# A nanobody against a PemK/MazF toxin

Let's begin with a phenylalanine, the second-to-last residue of our target, a type II toxin-antitoxin system PemK/MazF family toxin from Clostridium perfringens. Our starting nanobody surrounds that ring with hydrophobic side chains. Every structure and outcome here is a computed prediction, with nothing measured at the bench.

The target: MARKIDTRFKRGDVLLIDLGQEVKGSEQKGKRPCVVISNNRGNGFSPVLTVLSITSQQKAAIPTHVEIEKSLENGLTYDKSLVLAEQVRTISKERVIRKFGTLSEDDMQKVDKAIMKSLFN

The starting nanobody: DVQLVESGGGLVHPGGSLRLSCAASGRTDSILIMGWFRQAPGKDREFVAAISVSYGIAYYADSVQGRFTISRDNDKNSVYLQMNSLKPEDTAVYYCAAISVAKILSSTSLLAYWGRGTQVTVSS

Co-folded model of the target and the binder:
């Protein structure tokens, strides 16, 4: 499209997002790092993003949990974090507090594989 | 909703090549990943290759690494699977697959969509 698009957010970006206080089940709450998984066409013109939660909490080792290490590029502060590929959220861009960085291609491949495992038996 | 249509299957001799195509239509702006799976008679469906729609990052099953190449035209919502050095064990129905974001009631989910499949036969 020839329209001006929002270039602030790309797939793989690690953002601090206010997920709110209302929680259902094992969903994450509060202000959490999240990784953008929505495609870049949608990221450019939609008022929303689709994200996965990231946690430093220990979780069971299951195929949908992706361990990532902190790096200068991703901006995470804990030595090891988990991307929770089963905890998908669509959130307003207004909920974004700041950008930490971006996951590496290698880490995003692990995330893509985890998404596929959660959906394909 | 997303619809996937495969083409390009057929019969080829060992060592030959085929190029599969998959066109996505419908609600394509919610697609995150497109790829290919295959199922041979009497076997479970298995992953072949996939590509992310935003950065073109591709990954492959070990059994096809170096022989198959997946590519995507993001503007046309199509993926392609170039299959070289084909072997009899590559014989299968090949399914295009897509993973997209969906809202179900008040929840966000990821859903898988599948094509009808296209037969690839590698035989003398």
């Amino acid at each position: 499209m020839a329209r001006k698009i929002d270039t602030r957010f790309k797939r793989g970006d690690v953002l601090l997002i206010d997920l709110g206080q209302e929680v259902k089940g094992s969903e994450q709450k509060g202000k959490r790092p999240c990784v953008v998984i929505s495609n870049n066409r949608g990221n450019g013109f939609s008022p929303v993003l689709t994200v996965l939660s990231i946690t430093s909490q220990q979780k069971a080792a299951i195929p949908t949990h992706v361990e990532i290490e902190k790096s200068l590029e991703n901006g995470l502060t804990y030595d090891k974090s988990l991307v929770l590929a089963e905890q998908v959220r669509t959130i307003s861009k207004e909920r974004v507090i700041r950008k930490f960085g971006t996951l590496s291609e290698d880490d995003m491949q692990k995330v893509d594989k985890a998404i596929m495992k959660s959906l394909f038996n | 909703d997303v619809q996937l249509v495969e083409s390009g299957g057929g019969l080829v001799h060992p060592g030959g090549s085929l190029r599969l195509s998959c066109a996505a239509s419908g609600r394509t702006d919610s697609i995150l990943i497109m790829g290919w799976f295959r199922q041979a008679p009497g076997k479970d469906r298995e992953f072949v290759a996939a590509i992310s729609v935003s950065y073109g990052i591709a990954y492959y099953a070990d059994s096809v690494q170096g022989r198959f190449t997946i590519s995507r035209d993001n503007d046309k919502n199509s993926v392609y699977l170039q299959m070289n050095s084909l072997k009899p064990e590559d014989t299968a129905v090949y399914y295009c697959a897509a993973i997209s974001v969906a809202k179900i009631l008040s929840s966000t989910s990821l859903l898988a969509y599948w094509g009808r499949g296209t037969q690839v036969t590698v035989s003398s």

I number each chain sequentially, without antibody conventions. Replacements are always in the nanobody, and each variant is built on the current lead and compared with it.

## Ile57Ser

Ile57, in CDR2, rests against the target's Glu105 and Gln109. Serine is predicted to diminish binding. It only grazes Glu105, so lost contact may be the cost here, and we keep the starting design.

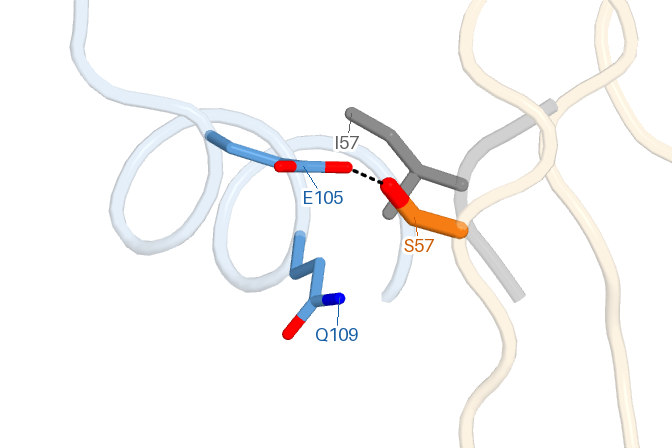
Ile57Ser beside Glu105 and Gln109, with the old side chain gray, the new one orange and target residues blue. Throughout, dashed lines are the polar contacts of just the one model drawn; only those that persist from model to model count as bonds in the text.

## Val53Trp, Ser54Asp and Tyr55Ser

Also in CDR2, Val53 has no stable contact, Ser54 touches the target's Arg11 and Asn40, and Tyr55 leans on Arg11. Ser54 and Tyr55 also hydrogen-bond to the target's backbone.

Together, the replacements are predicted to boost binding greatly, making this the current lead. Trp53 brushes the target's Asn39, and Ser55 lets go. Asp54 touches Asn39 and hydrogen-bonds to both backbone and side chain of Asn40. A carboxylate suits those donors, though we cannot separate the three changes.

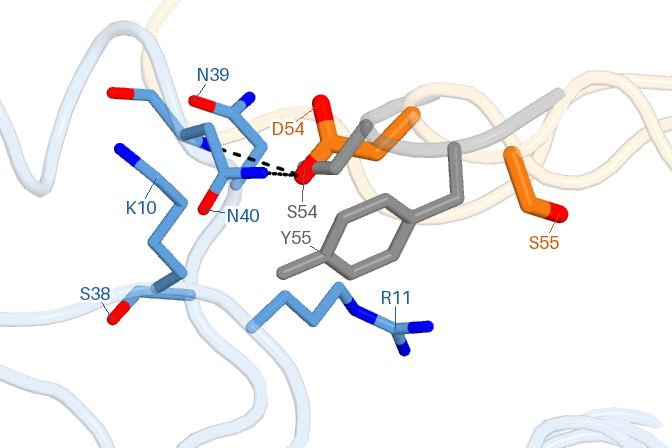
Ser54Asp and Tyr55Ser near Arg11, Asn39 and Asn40.

## Ala112Phe

Ala112, in CDR3, touches our opening phenylalanine, the target's Phe120. A ring here is predicted to diminish binding sharply, so we drop it. It reaches Leu119 too, but the nanobody's Ala97 and Ile99 lose Phe120, which suggests crowding.

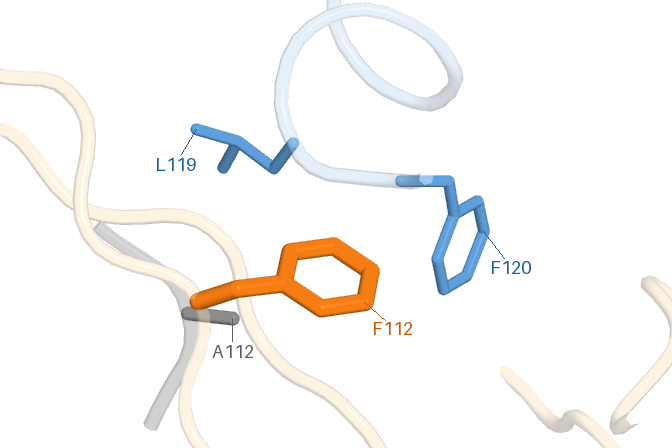
Ala112Phe beside Leu119 and Phe120.

## Ser30Tyr and Ile57Lys

Ser30, in CDR1, skims the target's Asn39, while Ile57 meets Glu105 and Gln109. Predicted binding holds steady, and so does the lead. Tyr30 remains peripheral, Lys57 keeps only Gln109, and the nanobody's Asp29 gains a salt bridge to Arg41 without evident net benefit.

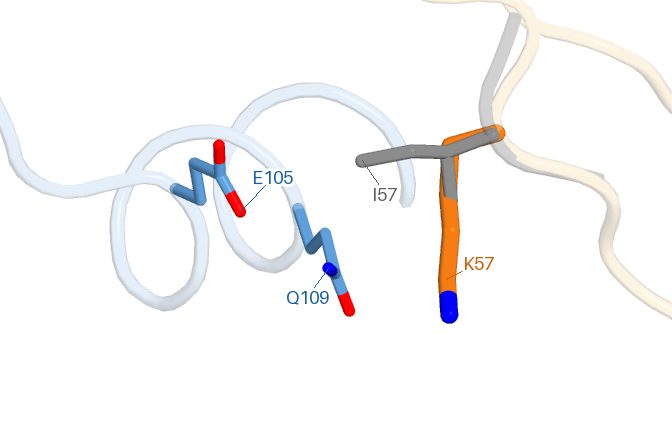
Ile57Lys near Glu105 and Gln109.

## Asp29Tyr and Leu110Val

Asp29, in CDR1, hydrogen-bonds through its backbone to the target's Asn39. Leu110, in CDR3, fills a hydrophobic patch of Ile37, Val88, Ile115 and Leu119.

This pair is predicted to diminish binding and is set aside. Tyr29 keeps the bond and adds the target's Arg41 and Phe45, but Val110 retains only Val88, and the nanobody's Ala97 and Ile99 lose Phe120. Either replacement could be responsible.

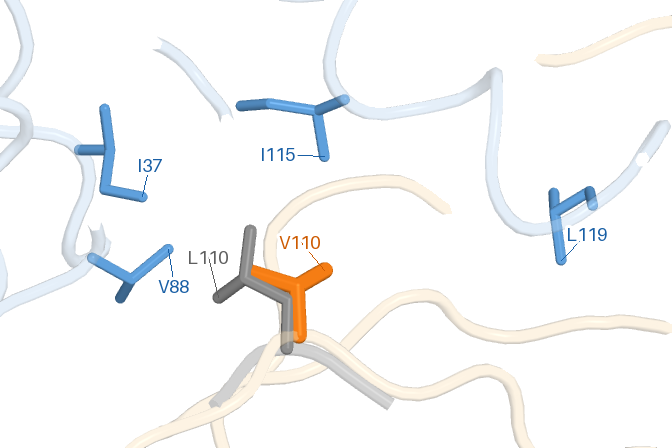
Leu110Val with Ile37, Val88, Ile115 and Leu119.

## Ile33Leu and Leu111Ile

Ile33, in CDR1, contacts the target's Asp112 and Met116, while Leu111, in CDR3, just reaches Leu119. Predicted binding hardly moves, so the lead stays. Leu33 trades Met116 for Ile115, and Ile111 remains marginal, as you might expect from similar side chains.

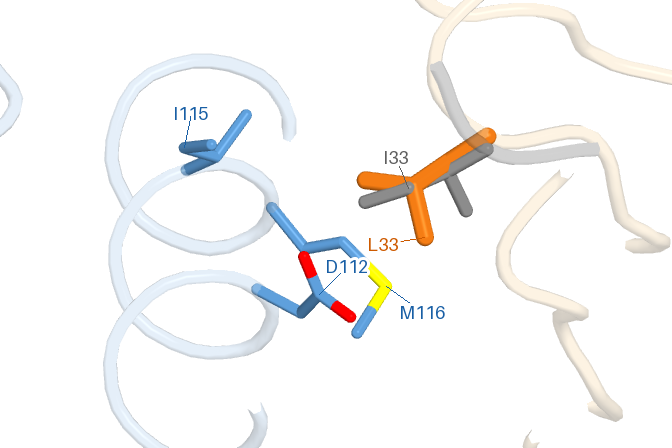
Ile33Leu near Asp112, Ile115 and Met116.

## Tyr59Leu and Thr108Tyr

Tyr59, in CDR2, lies against the target's Asp112, Lys113 and Met116, hydrogen-bonding to Asp112. Thr108, in CDR3, lines the strand from Val88 to Thr90, hydrogen-bonding to Thr90.

We see no predicted change in binding and keep the lead. Leu59 touches Gln109 and Lys113, and Tyr108 only Thr90. Their hydrogen bonds are gone, perhaps offset by new packing elsewhere.

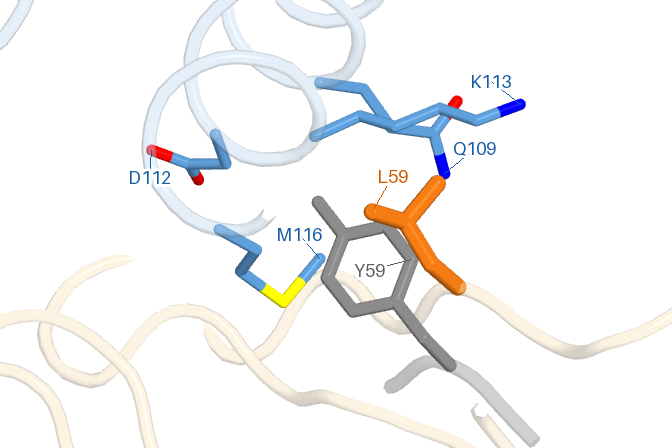
Tyr59Leu with Gln109, Asp112, Lys113 and Met116.

## Ile57His and Tyr59Lys

Both original residues face a target helix, Ile57 at Glu105 and Gln109, Tyr59 at Asp112, Lys113 and Met116. Again predicted binding is level, and neither change is kept. His57 hydrogen-bonds to Gln109, possibly making up for Lys59 sitting near the like-charged Lys113.

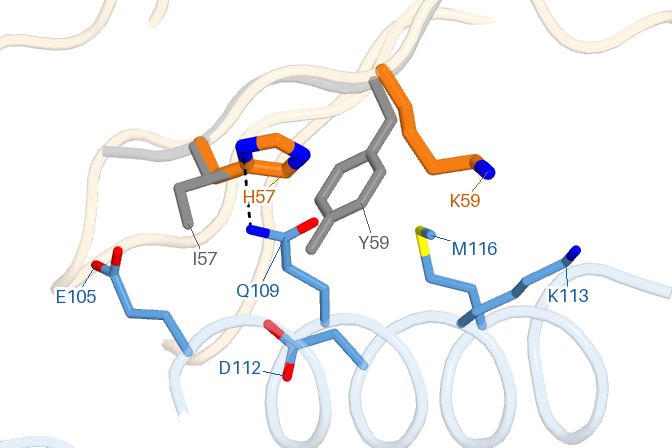
Ile57His and Tyr59Lys along the helix from Glu105 to Met116.

## Ile31Met and Leu110Asp

Ile31, in CDR1, bonds through its backbone to the target's Asn39, and Leu110 occupies the patch around Val88. The combination is predicted to diminish binding severely and is discarded. Met31 preserves the bond, but Asp110 makes no lasting contact. Charge on a hydrophobic surface is the likely problem, though it is not tested alone.

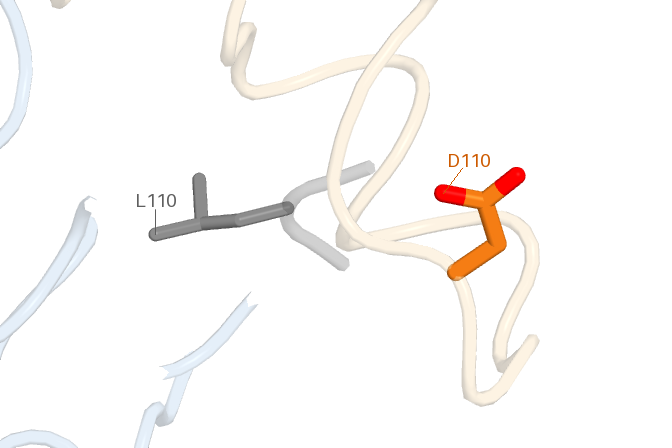
Leu110Asp, with the old binder laid onto the new pose and no target residue close enough to draw.

## Ile57Ser

We revisit this replacement on the current lead, where Ile57 still meets the target's Glu105 and Gln109. This time predicted binding is unaffected, and the lead stands. Ser57 now hydrogen-bonds to Glu105 and touches Gln109, so its effect seems to depend on the surrounding loop.

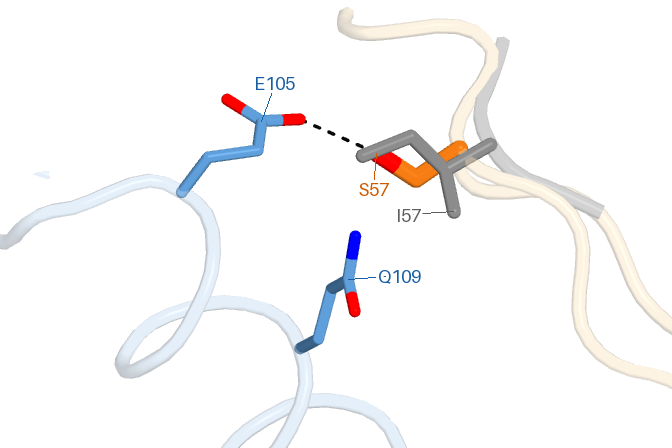
Ile57Ser beside Glu105 and Gln109.

## Asp29Met, Ser30Tyr and Ala112Phe

Asp29 and Ser30 lie by the target's Asn39, and Ala112 by Phe120. These three are predicted to diminish binding, so none carries forward. Met29 adds the target's Arg41 and Phe45, Tyr30 reaches Gly42, and Phe112 stays on Phe120, while the nanobody's Thr108 loses its bonds to Thr90. Given its earlier showing alone, I suspect Phe112.

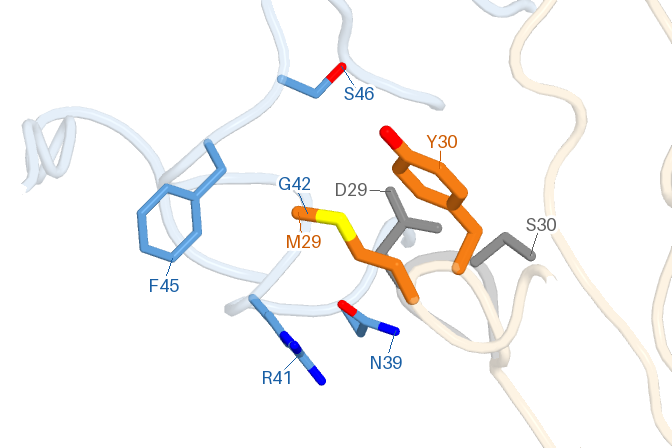
Asp29Met and Ser30Tyr near Asn39, Arg41, Gly42 and Phe45.

## Leu32Ile

Leu32, in CDR1, sits against the target's Ile37 and Ser38. Simply moving its branch is predicted to boost binding, and this becomes the current lead. Ile32 adds Asn39, while framework residues Phe37 and Phe47 gain the target's Met116. A closer fit apparently outweighs the loss of hydrogen bonds to Asp112.

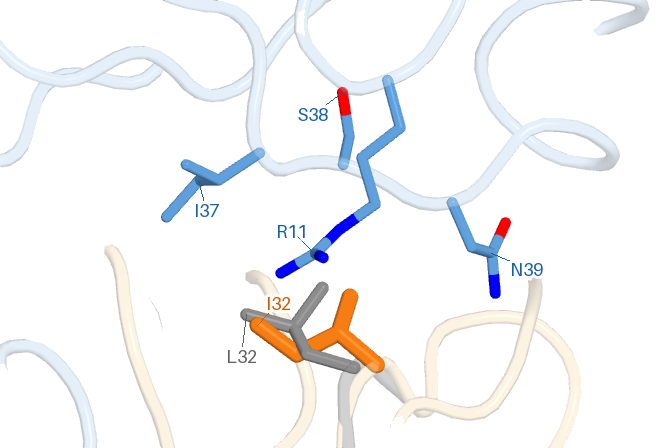
Leu32Ile beside Ile37, Ser38 and Asn39.

## Ser52Asn

Ser52, in CDR2, lightly touches the target's Arg11 and Asp112. Asparagine is predicted to diminish binding, so serine stays. Asn52 does hydrogen-bond to Asp112, but the nanobody's Asp54 loses its bond to the Asn40 side chain, plausibly a poor exchange.

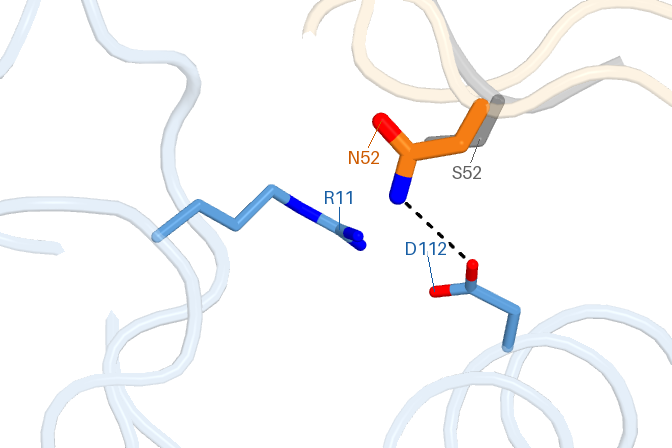
Ser52Asn with Arg11 and Asp112.

## Asp54Thr

Asp54 touches the target's Asn39 and hydrogen-bonds to Asn40. With threonine, the variant is predicted to diminish binding drastically, and we keep aspartate. The modelled complex is too uncertain to read contacts from, but I infer that a short, branched, neutral side chain cannot stand in for the carboxylate.

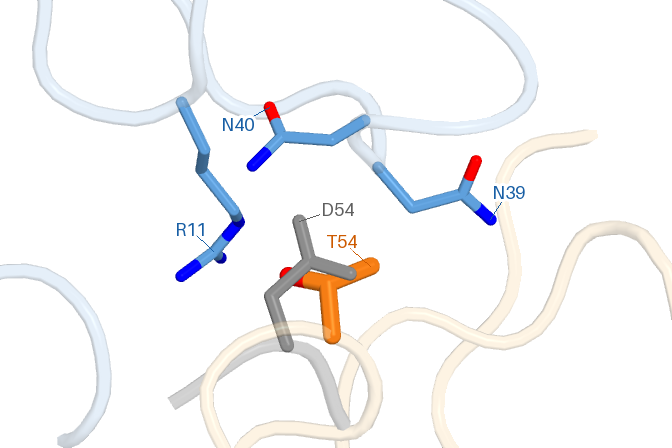
Asp54Thr near Arg11, Asn39 and Asn40.

## Ile31Tyr and Leu105Ile

Ile31 offers its backbone to the target's Asn39, while Leu105, in CDR3, touches Val48, Thr90 and Ile91. The prediction is a draw, leaving the lead in place. Tyr31 keeps a bond that needs no particular side chain, and Ile105 exchanges Thr90 for Ser92.

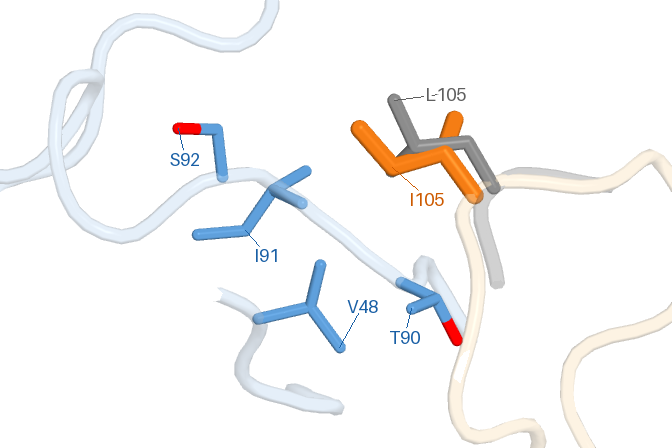
Leu105Ile with Val48, Thr90, Ile91 and Ser92.

## Leu110Val

In the current lead, Leu110 contacts the target's Val88 and Leu119. Valine alone leaves predicted binding much the same and is not adopted. It keeps both partners, so a smaller hydrophobic residue seems tolerable in this setting.

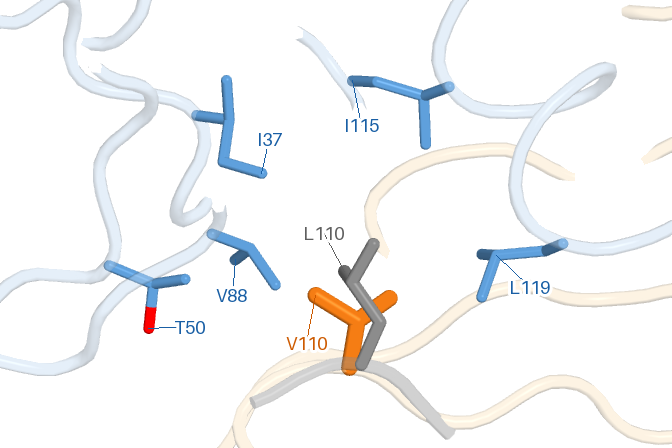
Leu110Val near Ile37, Val88, Ile115 and Leu119.

## Ile57Ser and Lys103Arg

Ile57 now touches only the target's Glu105, and Lys103, in CDR3, skims Ser46 and Val48. The pair is predicted to boost binding and becomes the current lead.

Ser57 hydrogen-bonds to the target's Gln109. Arg103 hydrogen-bonds to Asn39 and lies against Gly42, while the nanobody's Ser106 and Ser107 form backbone bonds with Thr90. Arginine's broad donor group may be what helps, but it is never tried alone.

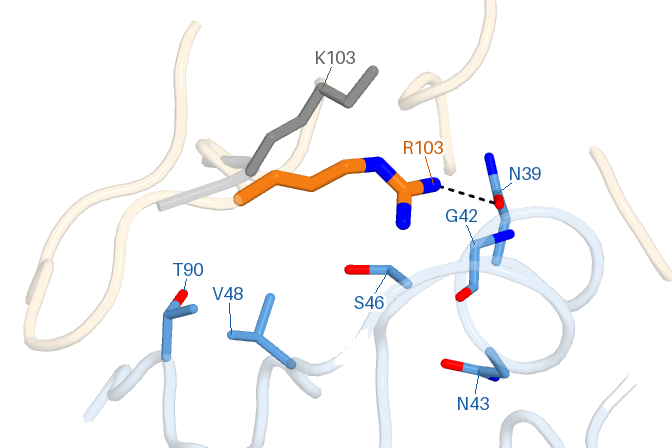
Lys103Arg near Asn39, Gly42, Ser46 and Val48.

## What this target wants

That variant is our best overall, carrying Leu32Ile, Val53Trp, Ser54Asp, Tyr55Ser, Ile57Ser and Lys103Arg. It is predicted to bind far better than the start, with a confidently modelled interface.

Its sequence: DVQLVESGGGLVHPGGSLRLSCAASGRTDSIIIMGWFRQAPGKDREFVAAISWDSGSAYYADSVQGRFTISRDNDKNSVYLQMNSLKPEDTAVYYCAAISVARILSSTSLLAYWGRGTQVTVSS

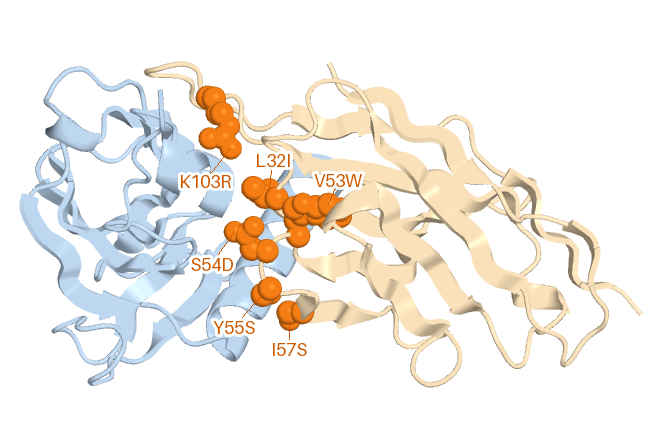
The final complex, with the target pale blue, the nanobody pale orange and changed side chains as orange spheres.

The predictions favor hydrophobic cover for the target's Ile115, Met116, Leu119 and Phe120, supplied by the nanobody's Ile33, Phe37, Phe47, Ala97, Ile99 and Trp114. They favor a small residue at nanobody position 112, an aliphatic one at 110, and isoleucine at 32 against the target's Ile37 to Asn39.

Around that core, they favor well-placed polar groups: Asp54 for the target's Asn40, probably Arg103 for Asn39, and backbone bonds from CDR1 to Asn39 and from CDR3 to Thr90. Nanobody positions 31, 57 and 59 look more forgiving.

What the predictions disfavor is bulk at 112, threonine at 54, asparagine at 52 and, most likely, charge at 110. So when you see a new contact, check what its neighbors have given up.